# Substitutions in a minibinder against a SUI1 domain-containing protein

The target was a SUI1 domain-containing protein from Euteleosteomorpha.

Target sequence: MQECHQFVFPGQEPLTKKGHLDPIDISVASRGSNKKVTLIKNLELYGLDPTVVSTALQRRVQASAVLQPLPGAKDRVIVQVQGNQIHHVGNLLLDHYKVPRKFIQGLEKAQKGGKKK

Starting binder sequence: QYNYPTYIASIKDLTVGVSIELLGERYLVERIDEDDGDYRVTIRSLDKNNKLQSFDFFDDAPINIIIP

Modelled complex:
Amino acid sequence: MQECHQFVFPGQEPLTKKGHLDPIDISVASRGSNKKVTLIKNLELYGLDPTVVSTALQRRVQASAVLQPLPGAKDRVIVQVQGNQIHHVGNLLLDHYKVPRKFIQGLEKAQKGGKKK
Amino acid sequence: QYNYPTYIASIKDLTVGVSIELLGERYLVERIDEDDGDYRVTIRSLDKNNKLQSFDFFDDAPINIIIP
Repeated sequence: MQECHQFVFPGQEPLTKKGHLDPIDISVASRGSNKKVTLIKNLELYGLDPTVVSTALQRRVQASAVLQPLPGAKDRVIVQVQGNQIHHVGNLLLDHYKVPRKFIQGLEKAQKGGKKK
Repeated sequence: QYNYPTYIASIKDLTVGVSIELLGERYLVERIDEDDGDYRVTIRSLDKNNKLQSFDFFDDAPINIIIP
């Protein structure tokens, strides 16, 4: 049976999707020896404007972001944010945009497993 | 409203005293601190009540510099 998902976000029309919906993906990558960036993909699949989200995120973390084309995808982008910002990205998506947690991948990477004290 | 001409440059080329466009607003750069390969820039809002804040950039971050 096909699943249906409906999302109603501030300032946007309701969005309905059927079947499996790829989650919003959050990851951290290294750029150089001491640089970290946070990568956010699939915002558009949830009707979230990456420019609007990027602007809100930059204000929350006080750090720059750029939009990069998503390879192989028309009109979709990766939001790249300076630093390790998984916690702030999660809070923005969960608390402000009310995205259900099951549609967000990568939040567990923000929780430290006690390896670094 | 914000039709000031700008150009994109690297954060490494930023100097105190220039104006930048950031997140749809204009700021005056008042201080630049480099620490551990990151840039922390102290900026003052030109579009609001002179609010001062810090903003972090990685060393190759693009930045919109306002042409005087």

Every structure and every effect on binding described here came from computation, not experiment.

## Variant 1: Glu51 and Met53

Glutamate in place of the binder's Lys51, with methionine in place of Gln53, made for a better predicted binder than the starting design. Neither original residue had a steady contact. Met53, on the binder's fifth strand, now lay against target Gln62, and binder Phe58 gained contact with target Ser64, while Glu51 stayed unengaged. Methionine's flexible, nonpolar chain may have supplied useful packing, though it was not tested alone. Both substitutions were carried forward.

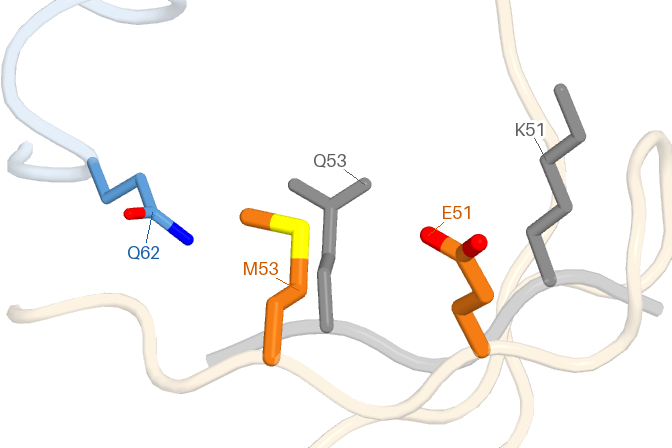
Methionine in place of Gln53 and glutamate in place of Lys51, with target Gln62; old side chains are gray, new ones orange and target residues blue. Dashes in these pictures mark polar contacts in a single prediction; the description keeps to bonds found in a majority of the models.

## Variant 2: Asn22, Met23, Leu55 and Asn56

With asparagine in place of Leu22, methionine in place of Leu23, leucine in place of Phe55 and asparagine in place of Asp56, predicted recognition of the target improved over the running best.

The binder shifted its position. Leu23 had rested on target Gln58 and Arg59, with a backbone hydrogen bond to the latter, whereas Met23 lay between the target's helix (Thr51, Ser54) and strand (Ala65, Val66, Leu67), a largely nonpolar site that plausibly suited it. Asn22 added a hydrogen bond to target Gln58. The smaller Leu55 still touched target Gln58, Gln62 and Ala63, but no longer Ser64. Asn56 preserved the backbone pairing with target Gln62 and Ser64 and added a backbone hydrogen bond to Gln82.

Elsewhere, binder Met53, Phe57 and Phe58 picked up target Arg59, Ser64 and Lys35, respectively. Binder Asp35 and Asp36 let go of target Lys35, and binder Asp38 lost its salt bridge to target Arg31. No single substitution could be credited, and all four were kept.

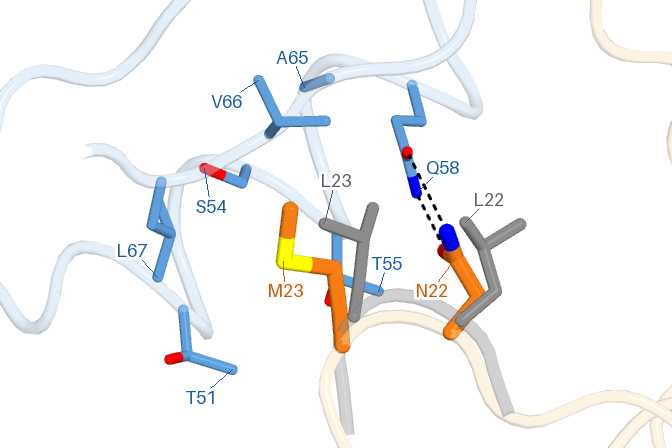
Methionine in place of Leu23 and asparagine in place of Leu22, with the old binder overlaid on the new pose, near target Ser54, Gln58 and Leu67.

## Variant 3: Asn54

The variant with asparagine in place of Ser54 gained predicted affinity. Both residues only grazed target Gln62, so the local contacts did not explain the gain. The neighboring binder residue Met53 did come to rest on target Gln58, suggesting an indirect effect. Asn54 joined the running best.

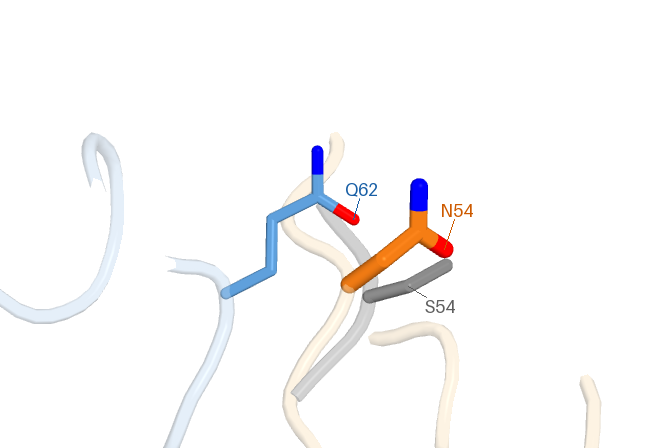
Asparagine in place of Ser54, beside target Gln62.

## Variant 4: Trp58

Tryptophan in place of Phe58 made for a worse predicted binder. From its loop, Phe58 had nestled against target Arg31, Lys35, Val37 and Gln82, with a backbone hydrogen bond to Gln82. Tryptophan kept that packing and also reached target Lys36, but the hydrogen bond disappeared. The larger ring may have displaced the backbone, costing more than the extra contact returned. Phe58 stayed.

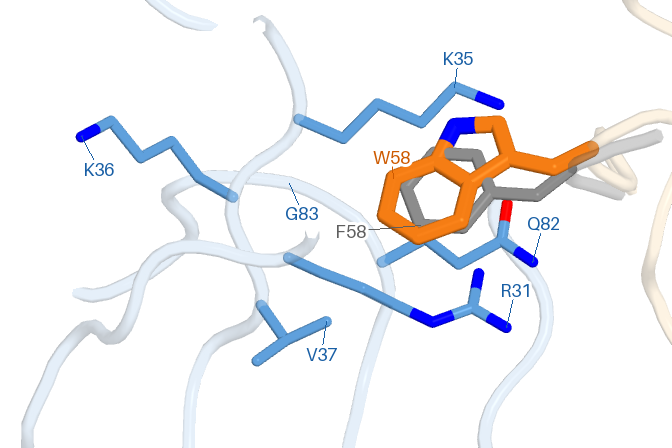
Tryptophan in place of Phe58, among target Arg31, Lys35, Lys36, Val37 and Gln82.

## Variant 5: Trp58 and Gln61

With tryptophan in place of Phe58 and glutamine in place of Ala61, modelled recognition was poorer than in the running best. Ala61 had only brushed target Gln82, whereas the longer, polar glutamine hydrogen-bonded to target Ser64 and Gln82. Binder Asn56 also gained a bond to that Gln82. Trp58 again lacked the backbone hydrogen bond, however, and the new bonds apparently did not compensate. Neither substitution was kept.

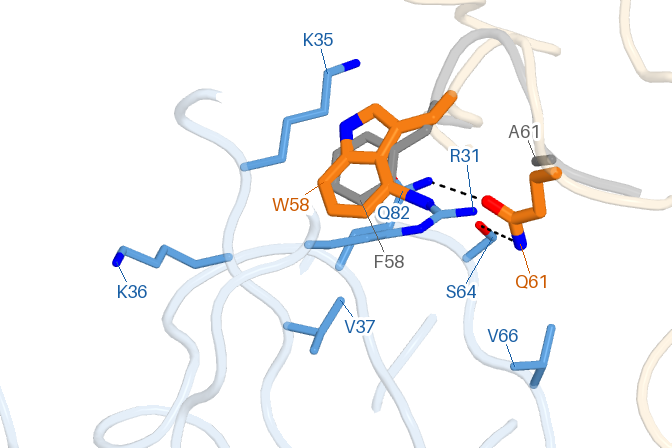
Tryptophan in place of Phe58 and glutamine in place of Ala61, with target Arg31, Lys35, Ser64 and Gln82.

## Variant 6: Phe22, Gln38, Ile55 and Phe60

The variant with phenylalanine in place of both Asn22 and Asp60, glutamine in place of Asp38 and isoleucine in place of Leu55 lost much of its predicted affinity. It could not be placed reliably on the target and was dropped. In the running best, Asn22 hydrogen-bonded to target Gln58, while binder Asp38 and Asp60 formed salt bridges with target Lys35 and Arg31, respectively. Removing both acids opposite this basic patch was a plausible cause, although the other changes could have contributed.

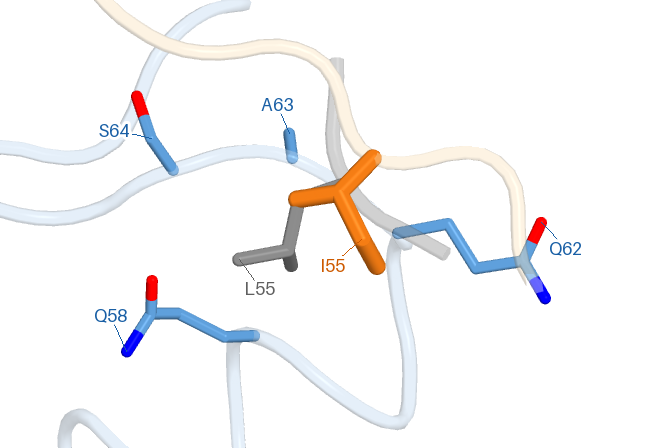
Isoleucine in place of Leu55, with target Gln58, Gln62, Ala63 and Ser64.

## Variant 7: Glu13 and Trp58

Glutamate in place of Asp13, with tryptophan in place of Phe58, made for a weaker binder in the predictions. Position 13 had no lasting target contact with either acid. Trp58 covered the same target residues as phenylalanine but once more gave up the backbone hydrogen bond to Gln82, reinforcing the inference that this bond mattered. The running best was unchanged.

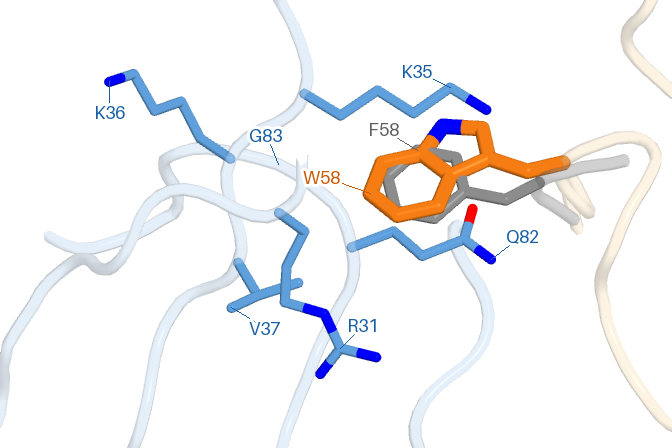
Tryptophan in place of Phe58, near target Arg31, Lys35, Val37 and Gln82.

## Variant 8: Asp21 and Phe52

With aspartate in place of Glu21 and phenylalanine in place of Leu52, computed recognition improved over the running best. Position 21 made no steady contact before or after. Leu52 had scarcely reached target Arg59, but Phe52 formed a backbone hydrogen bond to it. Since that bond did not involve the ring, any benefit from phenylalanine may have come through the positioning of the strand. The substitutions were not separated, and both were carried forward.

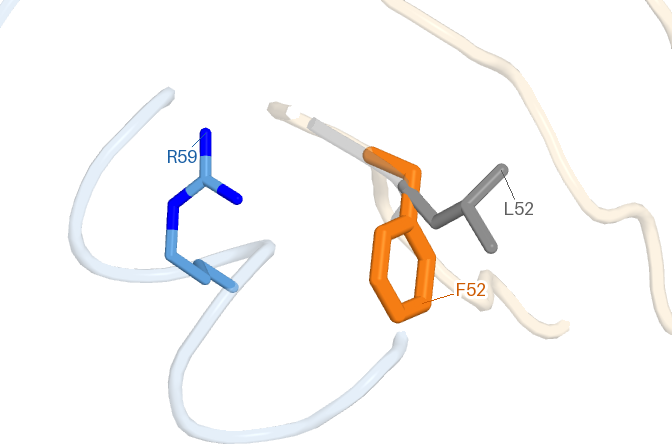
Phenylalanine in place of Leu52, beside target Arg59.

## Variant 9: His23 and Asn58

The variant with histidine in place of Met23 and asparagine in place of Phe58 suffered a large loss of predicted affinity. No trustworthy bound arrangement emerged. Met23 had occupied the site between the target's helix and strand, and Phe58 had leaned on target Arg31, Lys35 and Gln82. Making both more polar probably weakened separate hydrophobic anchors at once. The variant was discarded.

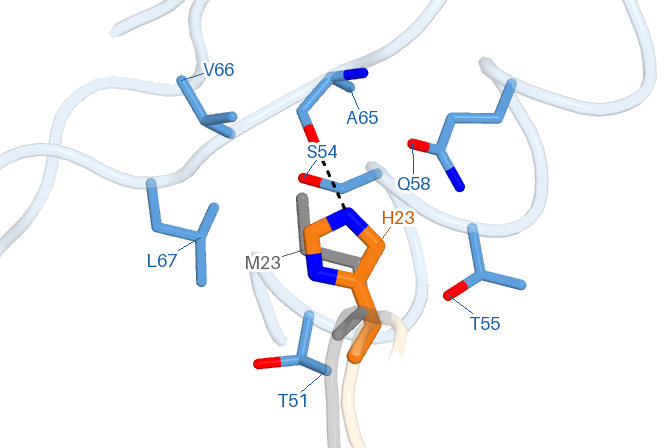
Histidine in place of Met23, among target Thr51, Ser54, Ala65, Val66 and Leu67.

## Variant 10: Asp22, Ser54, Ile55 and Asn60

Aspartate in place of Asn22, serine in place of Asn54, isoleucine in place of Leu55 and asparagine in place of Asp60 made for a far worse predicted binder. Its position on the target was uncertain, and it was set aside. Ser54 undid an earlier gain, and neutral Asn60 could not preserve the salt bridge to target Arg31. Isoleucine, branched nearer the backbone than leucine, may also have fitted poorly, but the individual costs were unresolved.

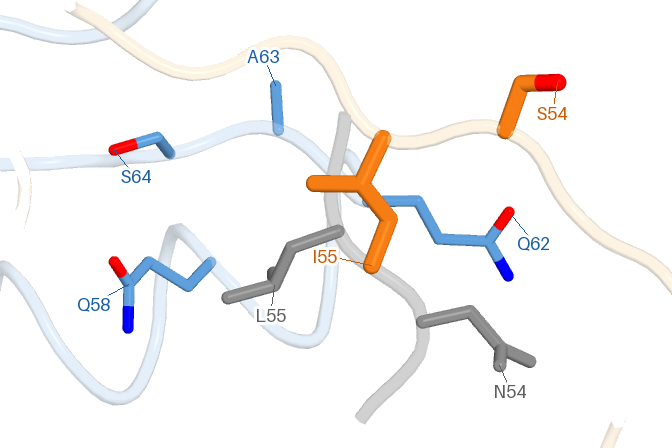
Isoleucine in place of Leu55 and serine in place of Asn54, with target Gln58, Gln62, Ala63 and Ser64.

## Variant 11: Pro55

With proline in place of Leu55, predicted recognition was far poorer than in the running best. Proline still touched target Gln62 and Ala63 but lost Gln58. New hydrogen bonds from binder Arg40 and Asn54 to target Gln62, and contact between binder Phe58 and target Val37, did not rescue it. Short, constrained and lacking a backbone NH, proline probably both reduced packing and strained the strand that paired with the target. Leu55 was retained.

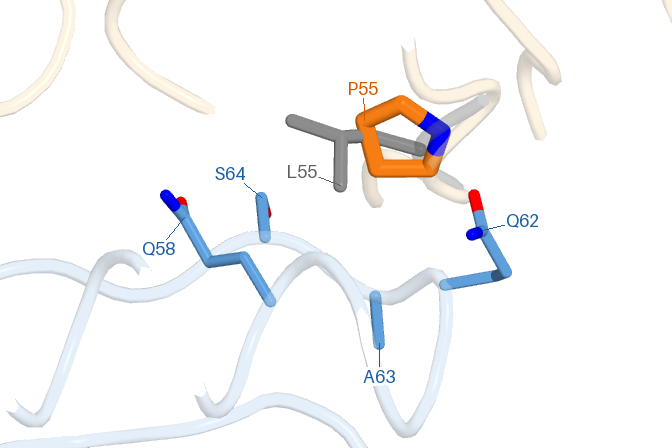
Proline in place of Leu55, facing target Gln58, Gln62, Ala63 and Ser64.

## Variant 12: Tyr51, Leu54, Asp55 and Asp56

The variant with tyrosine in place of Glu51, leucine in place of Asn54 and aspartate in place of both Leu55 and Asn56 lost a great deal of computed affinity. It yielded no dependable complex. In the running best, Glu51 by now formed a salt bridge with target Arg59, which tyrosine could not reproduce. The aspartates also put charge on a closely packed stretch of strand, where shedding water was likely to be costly. None of the four was kept.

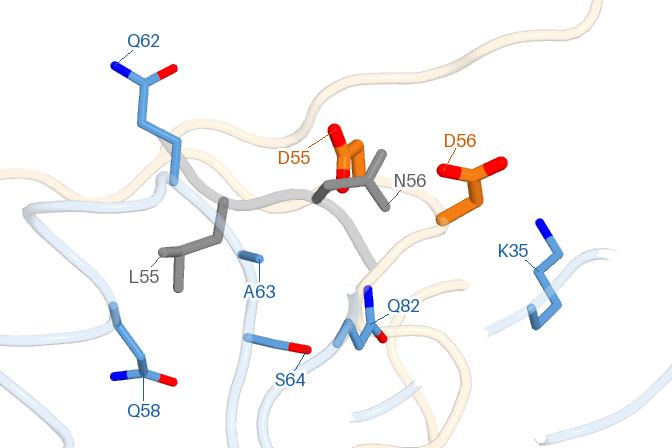
Aspartate in place of Asn56 and Leu55, overlaid on the earlier design's pose, with target Gln58, Gln62, Ser64 and Gln82.

## Variant 13: Gln22, His54, Tyr57 and Trp60

Glutamine in place of Asn22, histidine in place of Asn54, tyrosine in place of Phe57 and tryptophan in place of Asp60 made for a much weaker predicted binder. With no reliable placement, only the old contacts offered clues. Every side chain grew, possibly crowding the hydrogen bond to target Gln58 or the packing of binder position 57 against target Ser64. The acid that paired with target Arg31 was also gone. The running best stood.

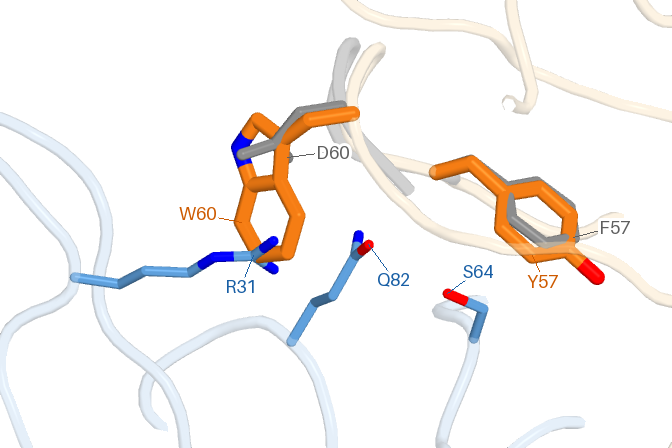
Tryptophan in place of Asp60 and tyrosine in place of Phe57, overlaid on the earlier design's pose, with target Arg31, Ser64 and Gln82.

## Variant 14: Phe53 and Ala57

With phenylalanine in place of Met53 and alanine in place of Phe57, modelled recognition fell far below that of the running best. The binding geometry was left unresolved. Met53 had lain along target Gln58 and Arg59, where a rigid ring might have adapted less readily, while alanine removed the ring that had covered target Ser64. Either change could have been responsible, and neither was adopted.

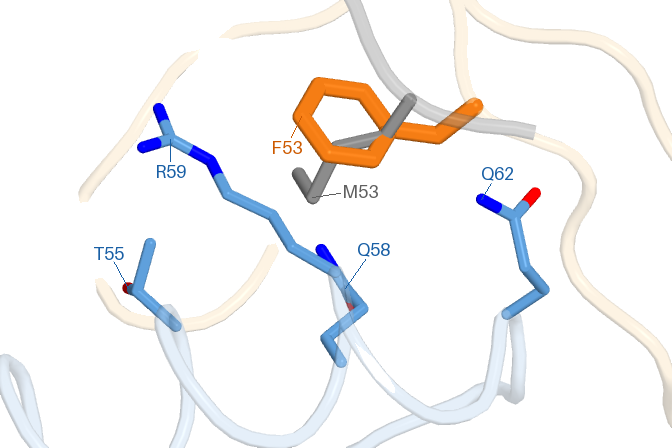
Phenylalanine in place of Met53, near target Thr55, Gln58, Arg59 and Gln62.

## Variant 15: Leu23, Thr55, Ser57 and Asn61

The variant with leucine in place of Met23, threonine in place of Leu55, serine in place of Phe57 and asparagine in place of Ala61 lost predicted affinity steeply. It found no convincing fit and was dropped. Small polar residues at 55 and 57 took away nonpolar surface that had met target Gln58 and Gln62 through Ser64. Branched leucine may also have been unable to reach as methionine did toward target Leu67.

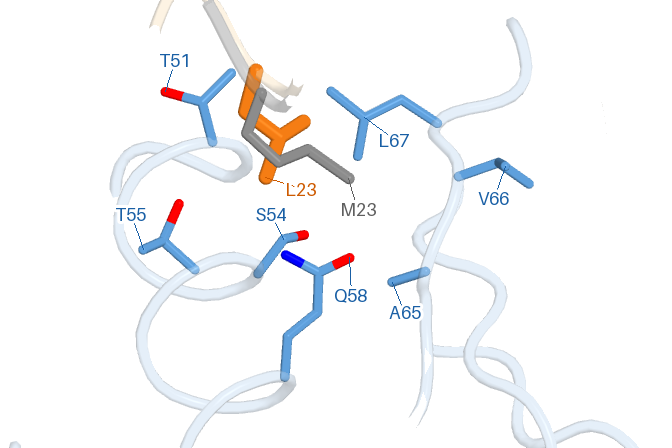
Leucine in place of Met23, overlaid on the earlier design's pose, with target Thr51, Ser54, Ala65, Val66 and Leu67.

## Variant 16: Leu53

Leucine in place of Met53 made for an essentially unchanged binder in the predictions. Leucine held on to target Arg59 but no longer touched Gln58. This suggested that another aliphatic side chain could serve here and that this particular Gln58 contact was dispensable. The running best kept Met53.

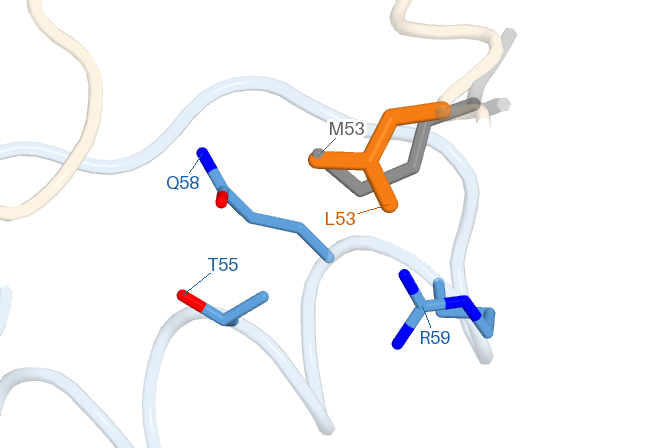
Leucine in place of Met53, with target Thr55, Gln58 and Arg59.

## Variant 17: Lys38 and Lys40

With lysine in place of both Asp38 and Arg40, predicted recognition was poorer than in the running best. The charge reversal at 38 removed the salt bridge to target Lys35, while position 40 had no steady contact either way. Binder Asp60 took up a salt bridge with that lysine, and binder Asn56 gained a hydrogen bond to the backbone of target Gln62. These apparently failed to offset putting positive charge near a basic patch, and the variant was not kept.

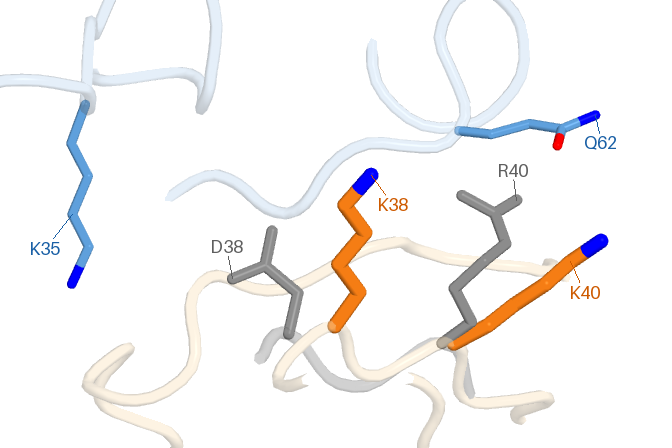
Lysine in place of Asp38 and Arg40, with target Lys35 and Gln62.

## Variant 18: Leu53 and Phe55

The variant with leucine in place of Met53 and phenylalanine in place of Leu55 lost much of its expected affinity. It had no well-defined position on the target and was discarded. Leu53 alone had been neutral, which pointed to Phe55 or to the combination. Phenylalanine had been accommodated here in the starting design, so the shifted interface may have left less room against target Gln58, Gln62 and Ala63.

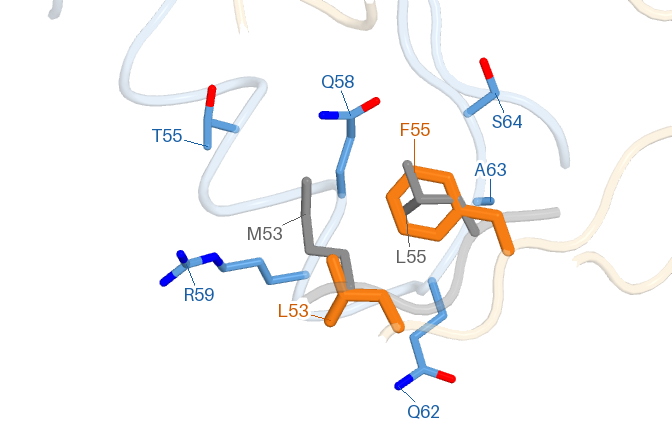
Phenylalanine in place of Leu55 and leucine in place of Met53, with target Gln58, Arg59, Gln62 and Ala63.

## The final design

Variant 8, which also carried the substitutions of variants 1, 2 and 3, was the best overall. It was predicted to bind far better than the starting design, and its interface was modelled with confidence.

Final binder sequence: QYNYPTYIASIKDLTVGVSIDNMGERYLVERIDEDDGDYRVTIRSLDKNNEFMNLNFFDDAPINIIIP

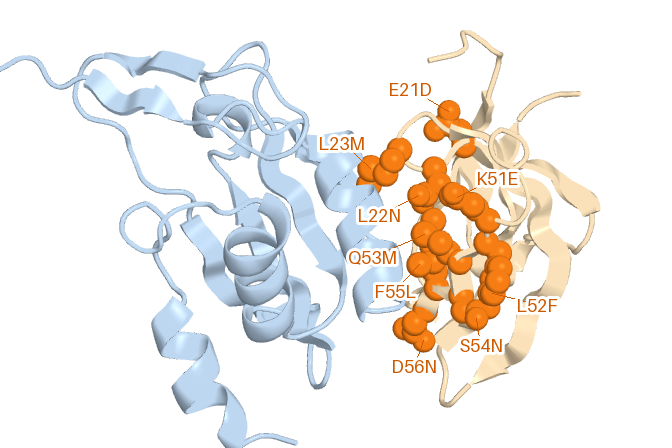
The final complex, with the target pale blue, the binder pale orange and side chains that differ from the start as orange spheres.

## What the predictions favored against this target

The predictions favored a binder strand that paired its backbone, at Asn56, with target Gln62 and Ser64, flanked by nonpolar side chains: methionine or leucine at 53, leucine at 55 and phenylalanine at 57 and 58. Binder Met23 added packing between the target's helix and strand. Around these, binder Asn22 and the Phe52 backbone hydrogen-bonded to target Gln58 and Arg59, and binder acids at 38, 51 and 60 met target Lys35, Arg59 and Arg31, respectively. Asparagine was preferred to serine at binder position 54.

The clearest things to avoid were proline at 55 and tryptophan at 58. Removing the acids, making the nonpolar anchors small or polar, and restoring phenylalanine at 55 were also disfavored, though only tested in combinations. Added contacts did not improve predicted binding when they came at the expense of the Phe58 backbone hydrogen bond or the fit of Leu55.